User: The target is the Retrotransposon Copia-like N-terminal domain-containing protein from Pentapetalae, possibly just one domain of it.
Target sequence: MAIVNLLPPSKGDHPGHLLVPIKLNRTNYPYWSKSMIHALTAKNKIGFINGSIEQPSEKDQPTEYTLWNQRNNMILSWLTHSVEPDLAKGVIHAKTAYQVWEDFKDQFS
The starting binder is an antibody Fv.
Starting VH and VL: VH: EVKLVESEGGLVQPGSSMKFSCTASGFPFQYMGMAWVRQVPGKGLEWVANISSDGSKTDYLDSLKSRFIISRDNAKNILYLQMSSLKSEDTATYYCARVSLSGTFHYWGQGTTLTVSS VL: DIVMTQSQKFMSTSVGDRVSVTCKASQNIGNNLAWYQQKPGQSPKALIYSASNRLSGVPDRFTGSGSGTDFTLTINNVQSEDLAYFCQQYSGGLITFGGGTKLEIK

Predicted starting complex, target first:
Amino acid sequence: MAIVNLLPPSKGDHPGHLLVPIKLNRTNYPYWSKSMIHALTAKNKIGFINGSIEQPSEKDQPTEYTLWNQRNNMILSWLTHSVEPDLAKGVIHAKTAYQVWEDFKDQFS
Amino acid sequence: EVKLVESEGGLVQPGSSMKFSCTASGFPFQYMGMAWVRQVPGKGLEWVANISSDGSKTDYLDSLKSRFIISRDNAKNILYLQMSSLKSEDTATYYCARVSLSGTFHYWGQGTTLTVSS
Amino acid sequence: DIVMTQSQKFMSTSVGDRVSVTCKASQNIGNNLAWYQQKPGQSPKALIYSASNRLSGVPDRFTGSGSGTDFTLTINNVQSEDLAYFCQQYSGGLITFGGGTKLEIK
């Protein structure tokens, strides 16, 4: 799991991608969240939003730390592009995809 | 289950220092922003400070900025509040809270009471 | 600083009533307002964010309204455990709370 999740992005992994067919608004969270979970699971990235892929120590594992940050930032970009503009303002300042996901869950689920 | 547990409170004299800790469990502490909020007896809630998930950004109520320091230890899952030059108006129940990206507080500890009295 | 005013500190009411708690901001905060409930001996609990949006698990008897400077939390079917309500603004980097409104249940 951890090794596969830290592999370089695939050709289809682009920071600007819209991973799900709709953007999150205040009325469609159940559909949006399930679709996003399916998309992230298919890309083997679900562990970044549920916390099972832990950030490595920068000191002890600097290469793994850098790769983790790259993946986390890519998922942050996907989440930012998957929400209506009024929700994007809060997302753009987040440091972790986990935090964004938890905030959406607290607000909408 | 998100759980936030503040350290034991106390009675101190004006001019003293004190440090509260808050132990977090049930979530990846290092990924979430944290805050201290206090409640003055007979009055309302007052925001004290926020700290970002990696500790790199802190924000304070302006009147407390010179005397209070928020910090965190992500290896131990502990949030801290160092308070110095304490005054009687610092008497309050202090809550550890997880802060949302927007600045709202959805998870709170049970609170710990500081009394500053001669 | 943005001052948040809850002009009524106490409101008498009865179980089953509908009450409205008001909160006024000293300047326009858009919809950057949250409401909290605090029951006796408990920590505050967030109810409403963005002035009118309930958090997950919050009963629909709680309704937030308003924008700009004037905000209202409407509580339908007041229950015996409903006690204190606080508003909070989060416009910009500073956070301030209202002084609170305590329901006195008869």
Where does it sit?

Reply: On a surface built from helices and loops. Acidic Glu102, Asp103 and Asp106 share the target's 98-108 helical stretch with Tyr98, Gln99 and Val100. Nearby loops add Arg26, Glu54, Gln55 and Lys95. VH supplies most contacts: Tyr31 and Met32 in CDR-H1, Asp54 in CDR-H2, and Arg98, Leu101 and Tyr107 in CDR-H3. VL adds Tyr49 and Ser56. Residues are numbered sequentially along each chain. Every structure and every outcome we discuss is computed, not measured, so real binding remains unknown.

User: Take a mutant with three VH mutations: Gly33Gln in CDR-H1, Asp54Met in CDR-H2 and Arg98His in CDR-H3. What is at stake?

Reply: Gly33 only grazes target Gln99. Asp54 forms a salt bridge with target Lys95, and Arg98 forms salt bridges with target Glu102 and Asp106. Predicted affinity falls sharply, and the starting design stays the working design. The model settles on no reliable pose, so there are no new contacts to read. Losing the charge pair at Asp54 may contribute, but the three mutations can't be separated.

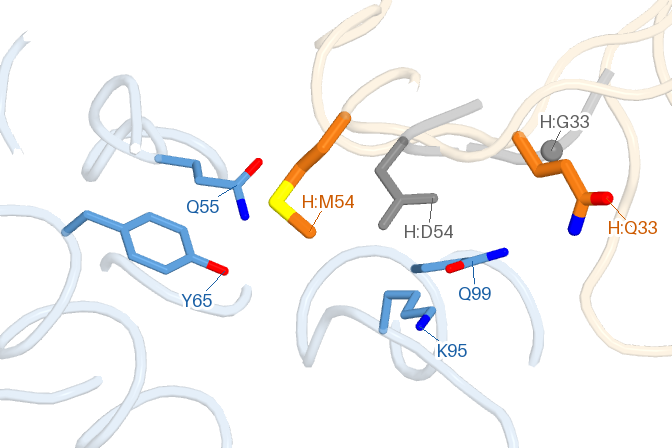
VH Asp54Met and Gly33Gln near target Gln55, Tyr65, Lys95 and Gln99; old side chains are gray, new ones orange and target residues blue. Only one of the repeated predictions is pictured each time, with dashes for its possible hydrogen bonds; some don't hold up in repeat predictions, and the text doesn't count them.

User: Next, VH Tyr31Gln and Leu101Arg, with VL Asn53Asp in CDR-L2?

Reply: VH Tyr31 packs against target Gln55, Trp68, Thr96 and Tyr98, and hydrogen-bonds to the backbone of Gln55. VH Leu101 lies against target Ala94, Gln99, Val100 and Asp103. VL Asn53 is only near target Arg26. Predicted affinity falls, so the mutant is dropped. VH Gln31 keeps packing only on Thr96, while VH Arg101 pairs with target Asp103 and VL Asp53 with target Arg26. The new charge pairs evidently don't make up for what is lost, perhaps because much nonpolar and aromatic packing goes.

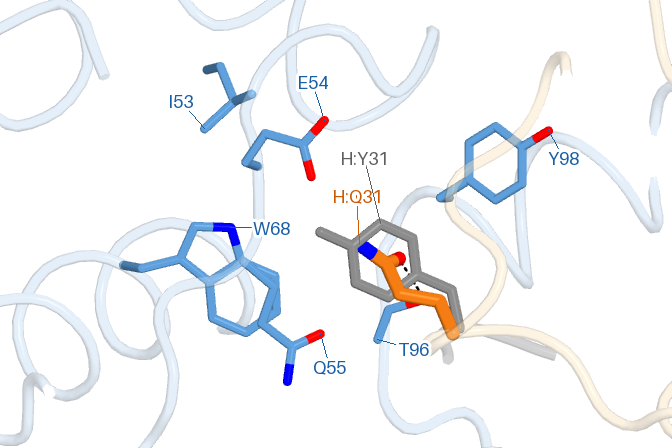
VH Tyr31Gln near target Ile53, Glu54, Gln55, Trp68, Thr96 and Tyr98.

User: What about VH Gly33His with Arg98Lys, which keeps a positive charge at 98?

Reply: The old residues are the same glycine beside target Gln99 and the arginine paired with target Glu102 and Asp106. Predicted affinity falls sharply, and the working design stands. No dependable pose emerges. Lysine's charge is evidently not enough to rescue this pair of mutations, but the prediction doesn't show whether position 33 or 98 is responsible.

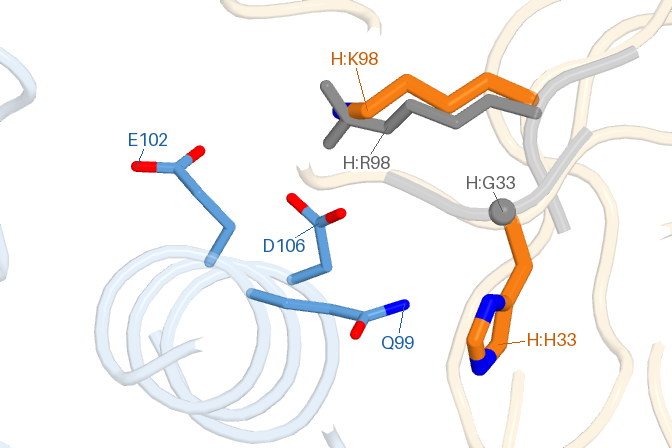
VH Arg98Lys and Gly33His near target Gln99, Glu102 and Asp106.

User: And VH Ser53Thr with Arg98Tyr?

Reply: VH Ser53, in CDR-H2, is merely close to target Lys95; Arg98 holds its two acidic partners. Predicted affinity falls, though less than in the last mutant, and the mutations are not kept. Tyr98 is left with a glancing contact to target Asp106, and VH Tyr107 loses its contacts there. VH His106 gains a hydrogen bond to the same aspartate. The likely cost is the loss of arginine's positive charge between two acids.

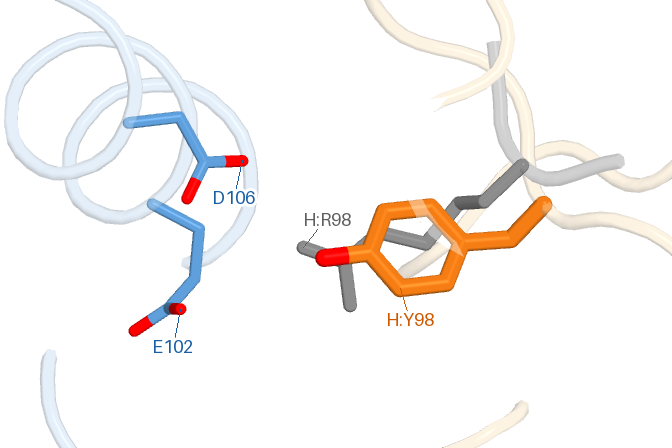
VH Arg98Tyr near target Glu102 and Asp106.

User: Suppose VH Arg98 becomes Asp, alongside VL Asn53Ser?

Reply: That replaces the arginine bridging to target Glu102 and Asp106, plus an asparagine that hardly meets target Arg26. Predicted affinity falls sharply; the working design is unchanged. The interface is no longer modelled with confidence. A negative side chain facing two acids would be expected to repel them, though the VL mutation came along too.

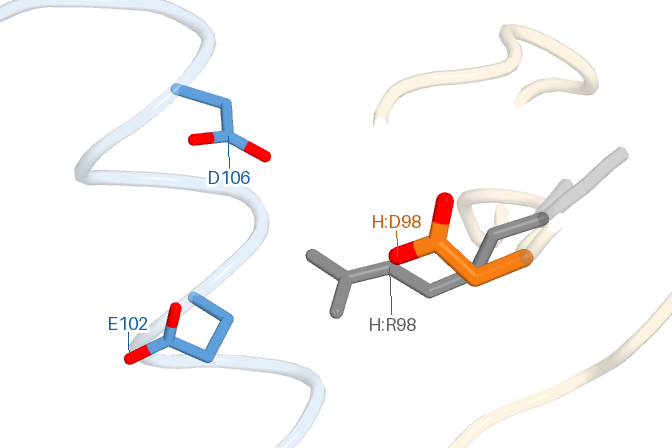
VH Arg98Asp near target Glu102 and Asp106.

User: Now VH Tyr31Gln and Asp54Thr, with VL Asn53Asp?

Reply: At stake are Tyr31's packing and hydrogen bonds, and Asp54's salt bridge to target Lys95. VL Asn53 has little to lose. Predicted affinity hardly changes, and the mutant isn't carried forward. VH Gln31 still packs on target Trp68 and Thr96, Thr54 makes no lasting contact, and VL Asp53 pairs with target Arg26. That new opposite-charge pair may offset some of the losses.

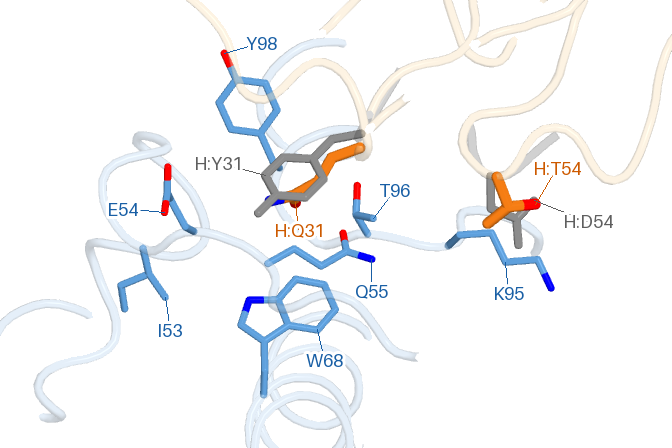
VH Tyr31Gln and Asp54Thr near target Ile53, Glu54, Gln55, Trp68, Lys95, Thr96 and Tyr98.

User: Two VL mutations in CDR-L2, then: Arg54His and Ser56Asn?

Reply: VL Arg54 lies loosely by target Gln107. VL Ser56 shares a backbone-to-backbone hydrogen bond with target Asp106 and also hydrogen-bonds to the backbone of target Ser109. Predicted affinity stays about level, so the working design remains. VL His54 sits much as before, while Asn56 keeps only a slight contact with Ser109. The contacts don't explain why losing those hydrogen bonds costs so little.

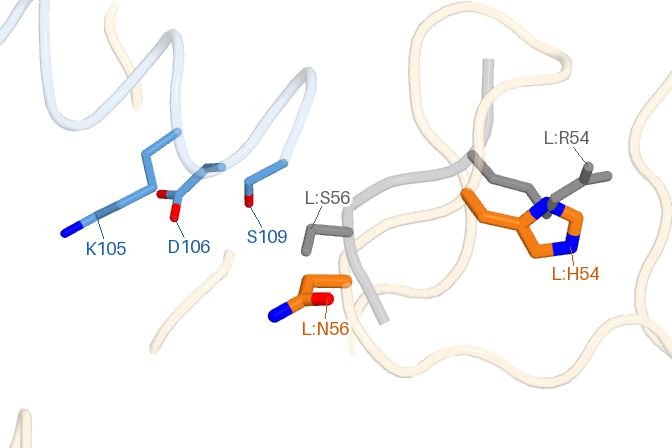
VL Ser56Asn and Arg54His near target Lys105, Asp106 and Ser109.

User: How about more aromatics: VH Arg98Tyr and Ser100Tyr, with VL Asn53Trp?

Reply: VH Arg98 carries the acidic pairings, VH Ser100 is near target Asp103, and VL Asn53 is near target Arg26. Predicted affinity falls sharply, and all three are dropped. The model offers no trustworthy pose. Removing arginine's charge is a plausible part of the problem; bulk at the other two positions could be another, and this mutant can't divide the blame.

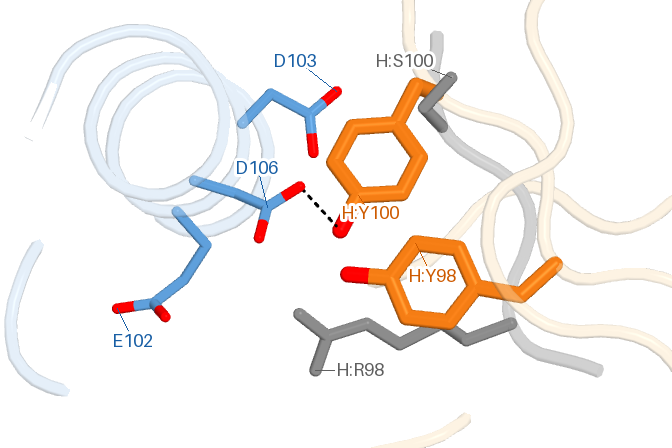
VH Ser100Tyr and Arg98Tyr near target Glu102, Asp103 and Asp106.

User: VH Asp54Ser with Leu101Phe?

Reply: Asp54 gives up its bridge to target Lys95, while Leu101 starts from packing on target Ala94, Gln99, Val100 and Asp103. Predicted affinity is essentially flat, and the working design stays. Phe101 keeps those contacts and reaches target Gly90, Val91 and Phe104 as well. Ser54 touches nothing steadily, and VH Arg98 loses its bridge to target Glu102. Extra nonpolar packing may balance the lost charge pairs.

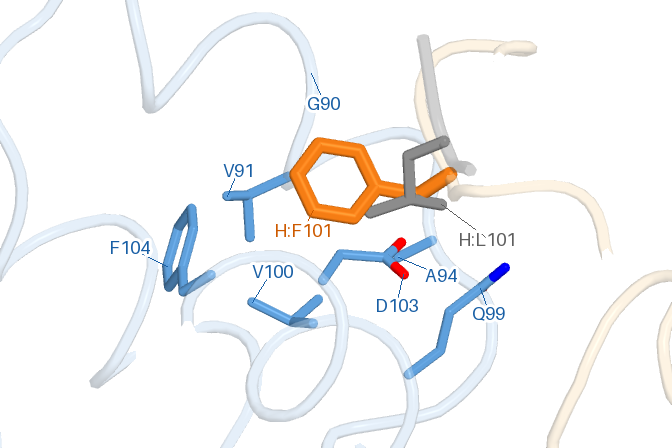
VH Leu101Phe near target Gly90, Val91, Ala94, Gln99, Val100, Asp103 and Phe104.

User: Three VH mutations again: Tyr31Arg, Leu101Val and Tyr107Phe?

Reply: Tyr31 and Leu101 hold the packing already described, and Tyr107 both packs on and hydrogen-bonds to target Asp106. Predicted affinity falls sharply, so nothing carries over. With no confident interface, the new contacts are unknown. Each mutation removes something, such as the hydroxyl of Tyr107 that can hydrogen-bond, but their shares can't be told apart.

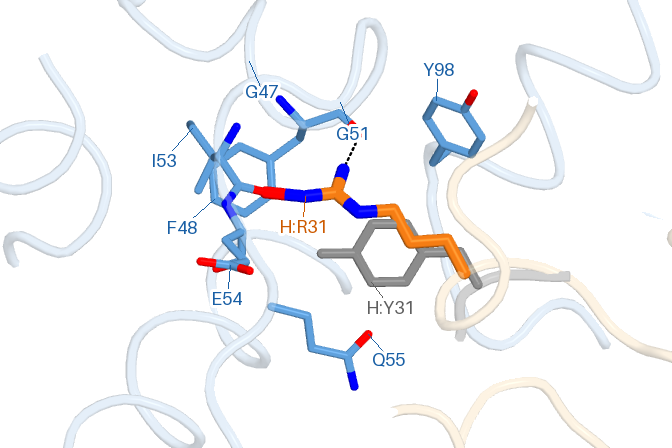
VH Tyr31Arg near target Gly47, Phe48, Gly51, Ile53, Glu54, Gln55 and Tyr98.

User: Then VH Pro28Leu and Val99Lys, with VL Asn53Arg?

Reply: VH Pro28, in CDR-H1, packs on target Tyr98. VH Val99 just meets target Gln99, and VL Asn53 is near target Arg26. Predicted affinity rises by a large margin, and this mutant becomes the working design. VH Leu28 packs on target Gly51 and Tyr98, and its backbone hydrogen-bonds to Tyr98. VH Lys99 has no steady contact. VL Arg53 forms a salt bridge with target Asp86, despite lying close to the like-charged Arg26. The new charge pair and added nonpolar contact are likely contributors, but the gain belongs to the set.

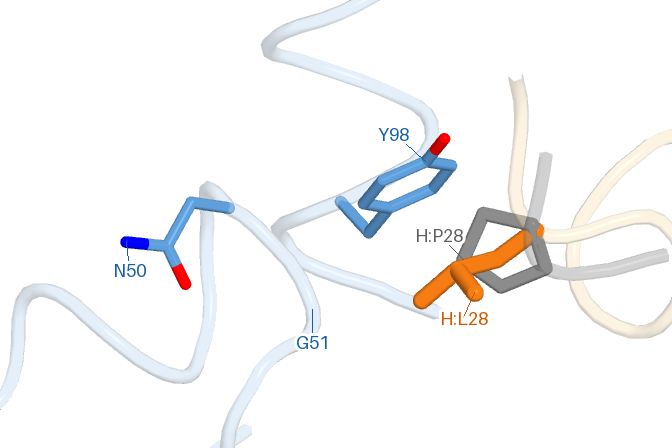
VH Pro28Leu near target Asn50, Gly51 and Tyr98.

User: On that design, what about VH Gly33Ala and Leu101Ala, with VL Leu55Ile?

Reply: VH Gly33 still grazes target Gln99, VH Leu101 still packs on the helical surface, and VL Leu55 lightly meets target Asp106 and Gln107. Predicted affinity falls sharply, and the working design is kept. The pose is not reliable. Alanine at 101 is smaller and would be expected to fill less of the nonpolar contact, though the other mutations may matter as well.

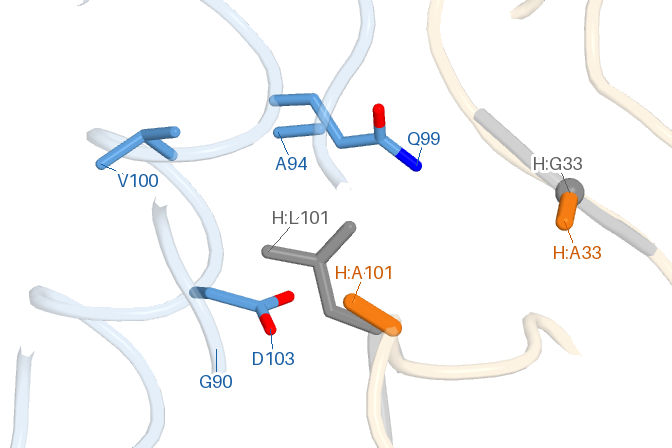
VH Leu101Ala and Gly33Ala, laid onto the earlier design's pose, near target Gly90, Ala94, Gln99, Val100 and Asp103.

User: VH Gln30Arg in CDR-H1 with His106Asn in CDR-H3?

Reply: Gln30 hardly reaches target Glu54, and His106 packs on target Asp106. Predicted affinity rises, and both mutations join the working design. Arg30 now packs on and forms a salt bridge with Glu54, while Asn106 hydrogen-bonds to target Asp106. VL Leu55 and Ser56 also gain contacts with that aspartate. Opposite charges meeting at Glu54 are a likely help, but the two mutations aren't tested apart.

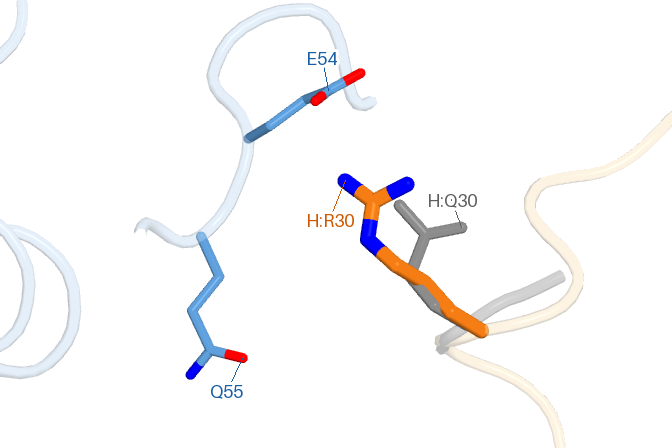
VH Gln30Arg near target Glu54 and Gln55.

User: VH Ser53Ala and Ser102Ile, plus VL Leu94Ser in CDR-L3?

Reply: VH Ser53 and Ser102 only skim target Lys95 and Asp103, and VL Leu94 has no steady target contact. Predicted affinity is nearly unchanged; the mutant is set aside. VH Ile102 adds a faint touch to target Gly90, and the other two new residues make no lasting contact. Little was gained or lost, which fits the flat result.

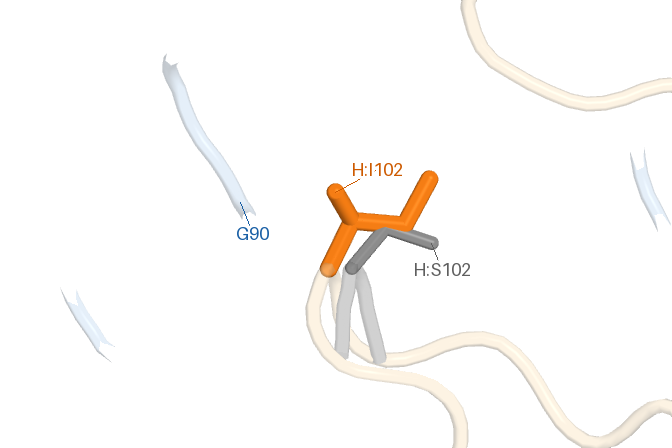
VH Ser102Ile near target Gly90.

User: VH Ser100Asp with Tyr107Ile?

Reply: Ser100 is near target Asp103, and Tyr107 packs on and hydrogen-bonds to target Asp106. Predicted affinity falls sharply, and the working design remains. Asp100 now sits near the like-charged Asp103, Ile107 has no steady contact, and VL Leu55 loses its packing on Asp106. Charge repulsion and the lost tyrosine contacts both offer a plausible reason.

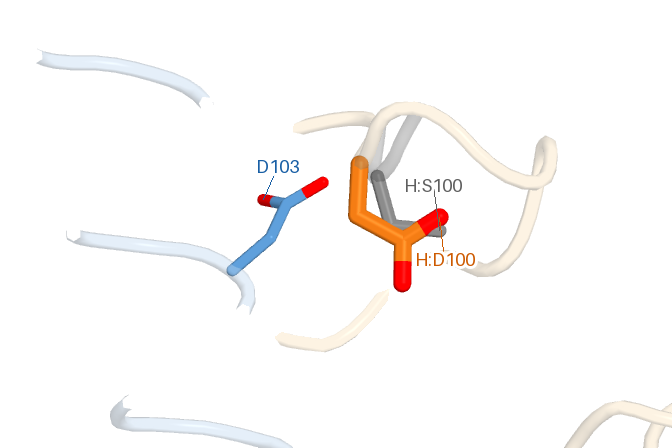
VH Ser100Asp near target Asp103.

User: VH Phe27Ile, Arg30Ala and Arg98Glu?

Reply: Phe27 lightly touches target Tyr98 and Glu102, Arg30 pairs with target Glu54, and Arg98 with target Glu102 and Asp106. Predicted affinity falls sharply, so none is adopted. No pose is modelled confidently. Two positive charges disappear opposite acids, and one becomes negative, which would be expected to hurt.

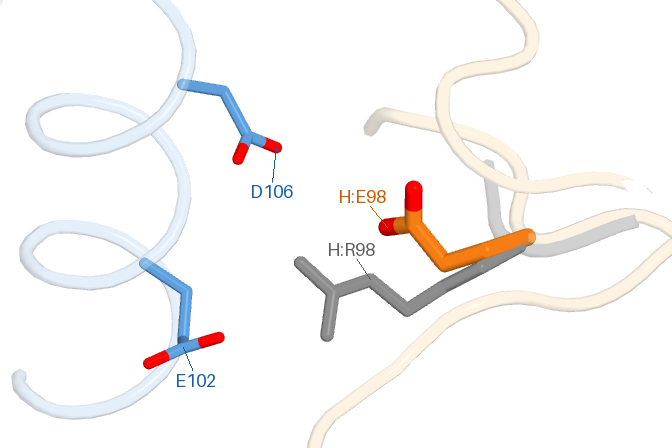
VH Arg98Glu, laid onto the earlier design's pose, near target Glu102 and Asp106.

User: What if VH Ser53Ala and Ser102Ile are made without the VL mutation?

Reply: The same two serines, with their slight contacts, are replaced. Predicted affinity again holds about steady, and the working design is unchanged. Ala53 makes no lasting contact, and Ile102 only brushes target Gly90 and Asp103. Neither side chain seems to do much here.

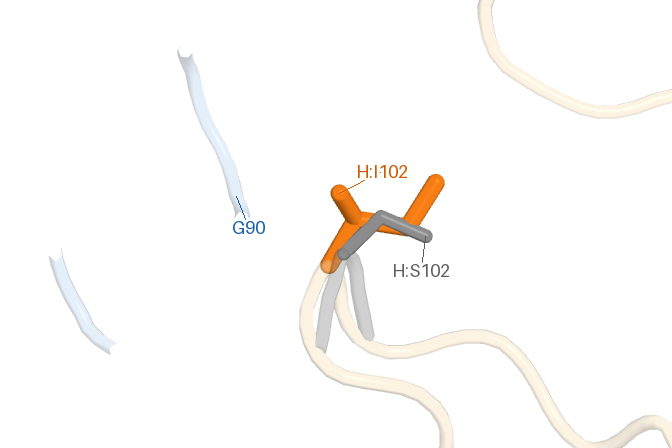
VH Ser102Ile near target Gly90.

User: And VH Ser102Ile with VL Leu94Ser, leaving VH Ser53 alone?

Reply: Ser102 contributes a slight contact with target Asp103, and VL Leu94 none that lasts. There is no real shift in predicted affinity, and the mutant is not taken up. Ile102 makes the same faint contacts, and VL Ser94 makes none that persist, consistent with both positions lying at the margin of the interface.

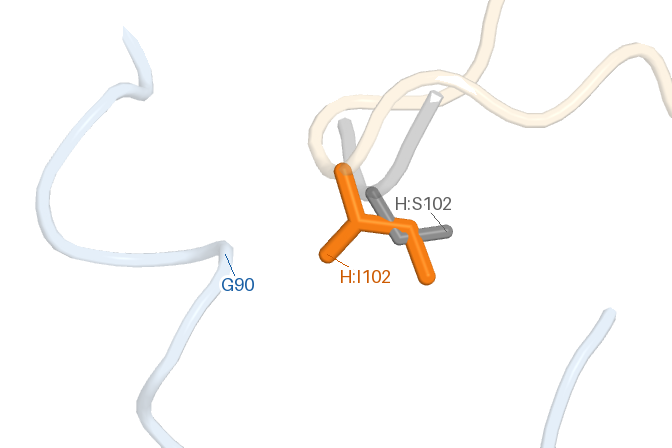
VH Ser102Ile near target Gly90.

User: So which design is best overall?

Reply: The working design with VH Pro28Leu, Gln30Arg, Val99Lys and His106Asn, and VL Asn53Arg. Its predicted affinity is far above the start's, and its interface is modelled with confidence.
Final VH and VL: VH: EVKLVESEGGLVQPGSSMKFSCTASGFLFRYMGMAWVRQVPGKGLEWVANISSDGSKTDYLDSLKSRFIISRDNAKNILYLQMSSLKSEDTATYYCARKSLSGTFNYWGQGTTLTVSS VL: DIVMTQSQKFMSTSVGDRVSVTCKASQNIGNNLAWYQQKPGQSPKALIYSASRRLSGVPDRFTGSGSGTDFTLTINNVQSEDLAYFCQQYSGGLITFGGGTKLEIK

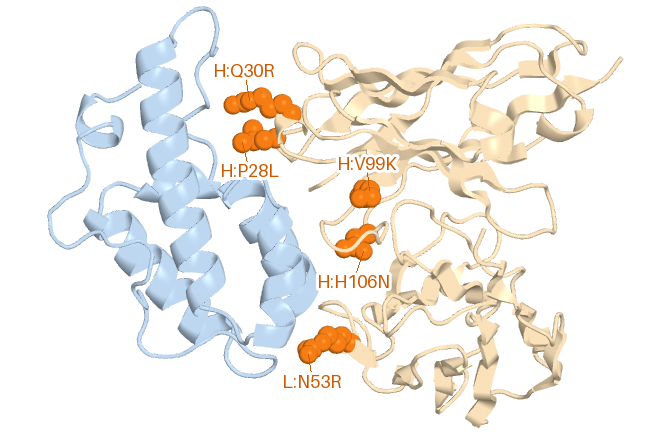
The whole final complex, with the target pale blue, the binder pale orange and the side chains that differ from the start shown as orange spheres.

User: What does this target want from a binder?

Reply: The predictions favor positive charge facing its acids. VH Arg98 serves target Glu102 and Asp106, and every mutant replacing it, even with lysine, loses predicted affinity, though always alongside other mutations. Arginine at VH 30 and VL 53 suits target Glu54 and Asp86, again within sets of mutations.

They also favor a sizeable nonpolar side chain at VH 101: phenylalanine is tolerated beside Asp54Ser, while mutants with arginine, valine or alanine fare worse. VH Leu28 fits beside target Gly51 and Tyr98. Tyr31 offers broad packing, though glutamine can be neutral in some company. Near target Asp106, VH Tyr107 and Asn106 supply polar contacts, and both mutants that replace Tyr107 do much worse.

What to avoid is negative charge at VH 98 and probably at VH 100, near the target's acids. Changing VH Gly33 also looks risky, although it was never changed alone. VH Asp54's bridge to target Lys95 seems dispensable in some combinations, and VH Ser53, VH Ser102 and VL Leu94 offer little leverage in the substitutions seen here.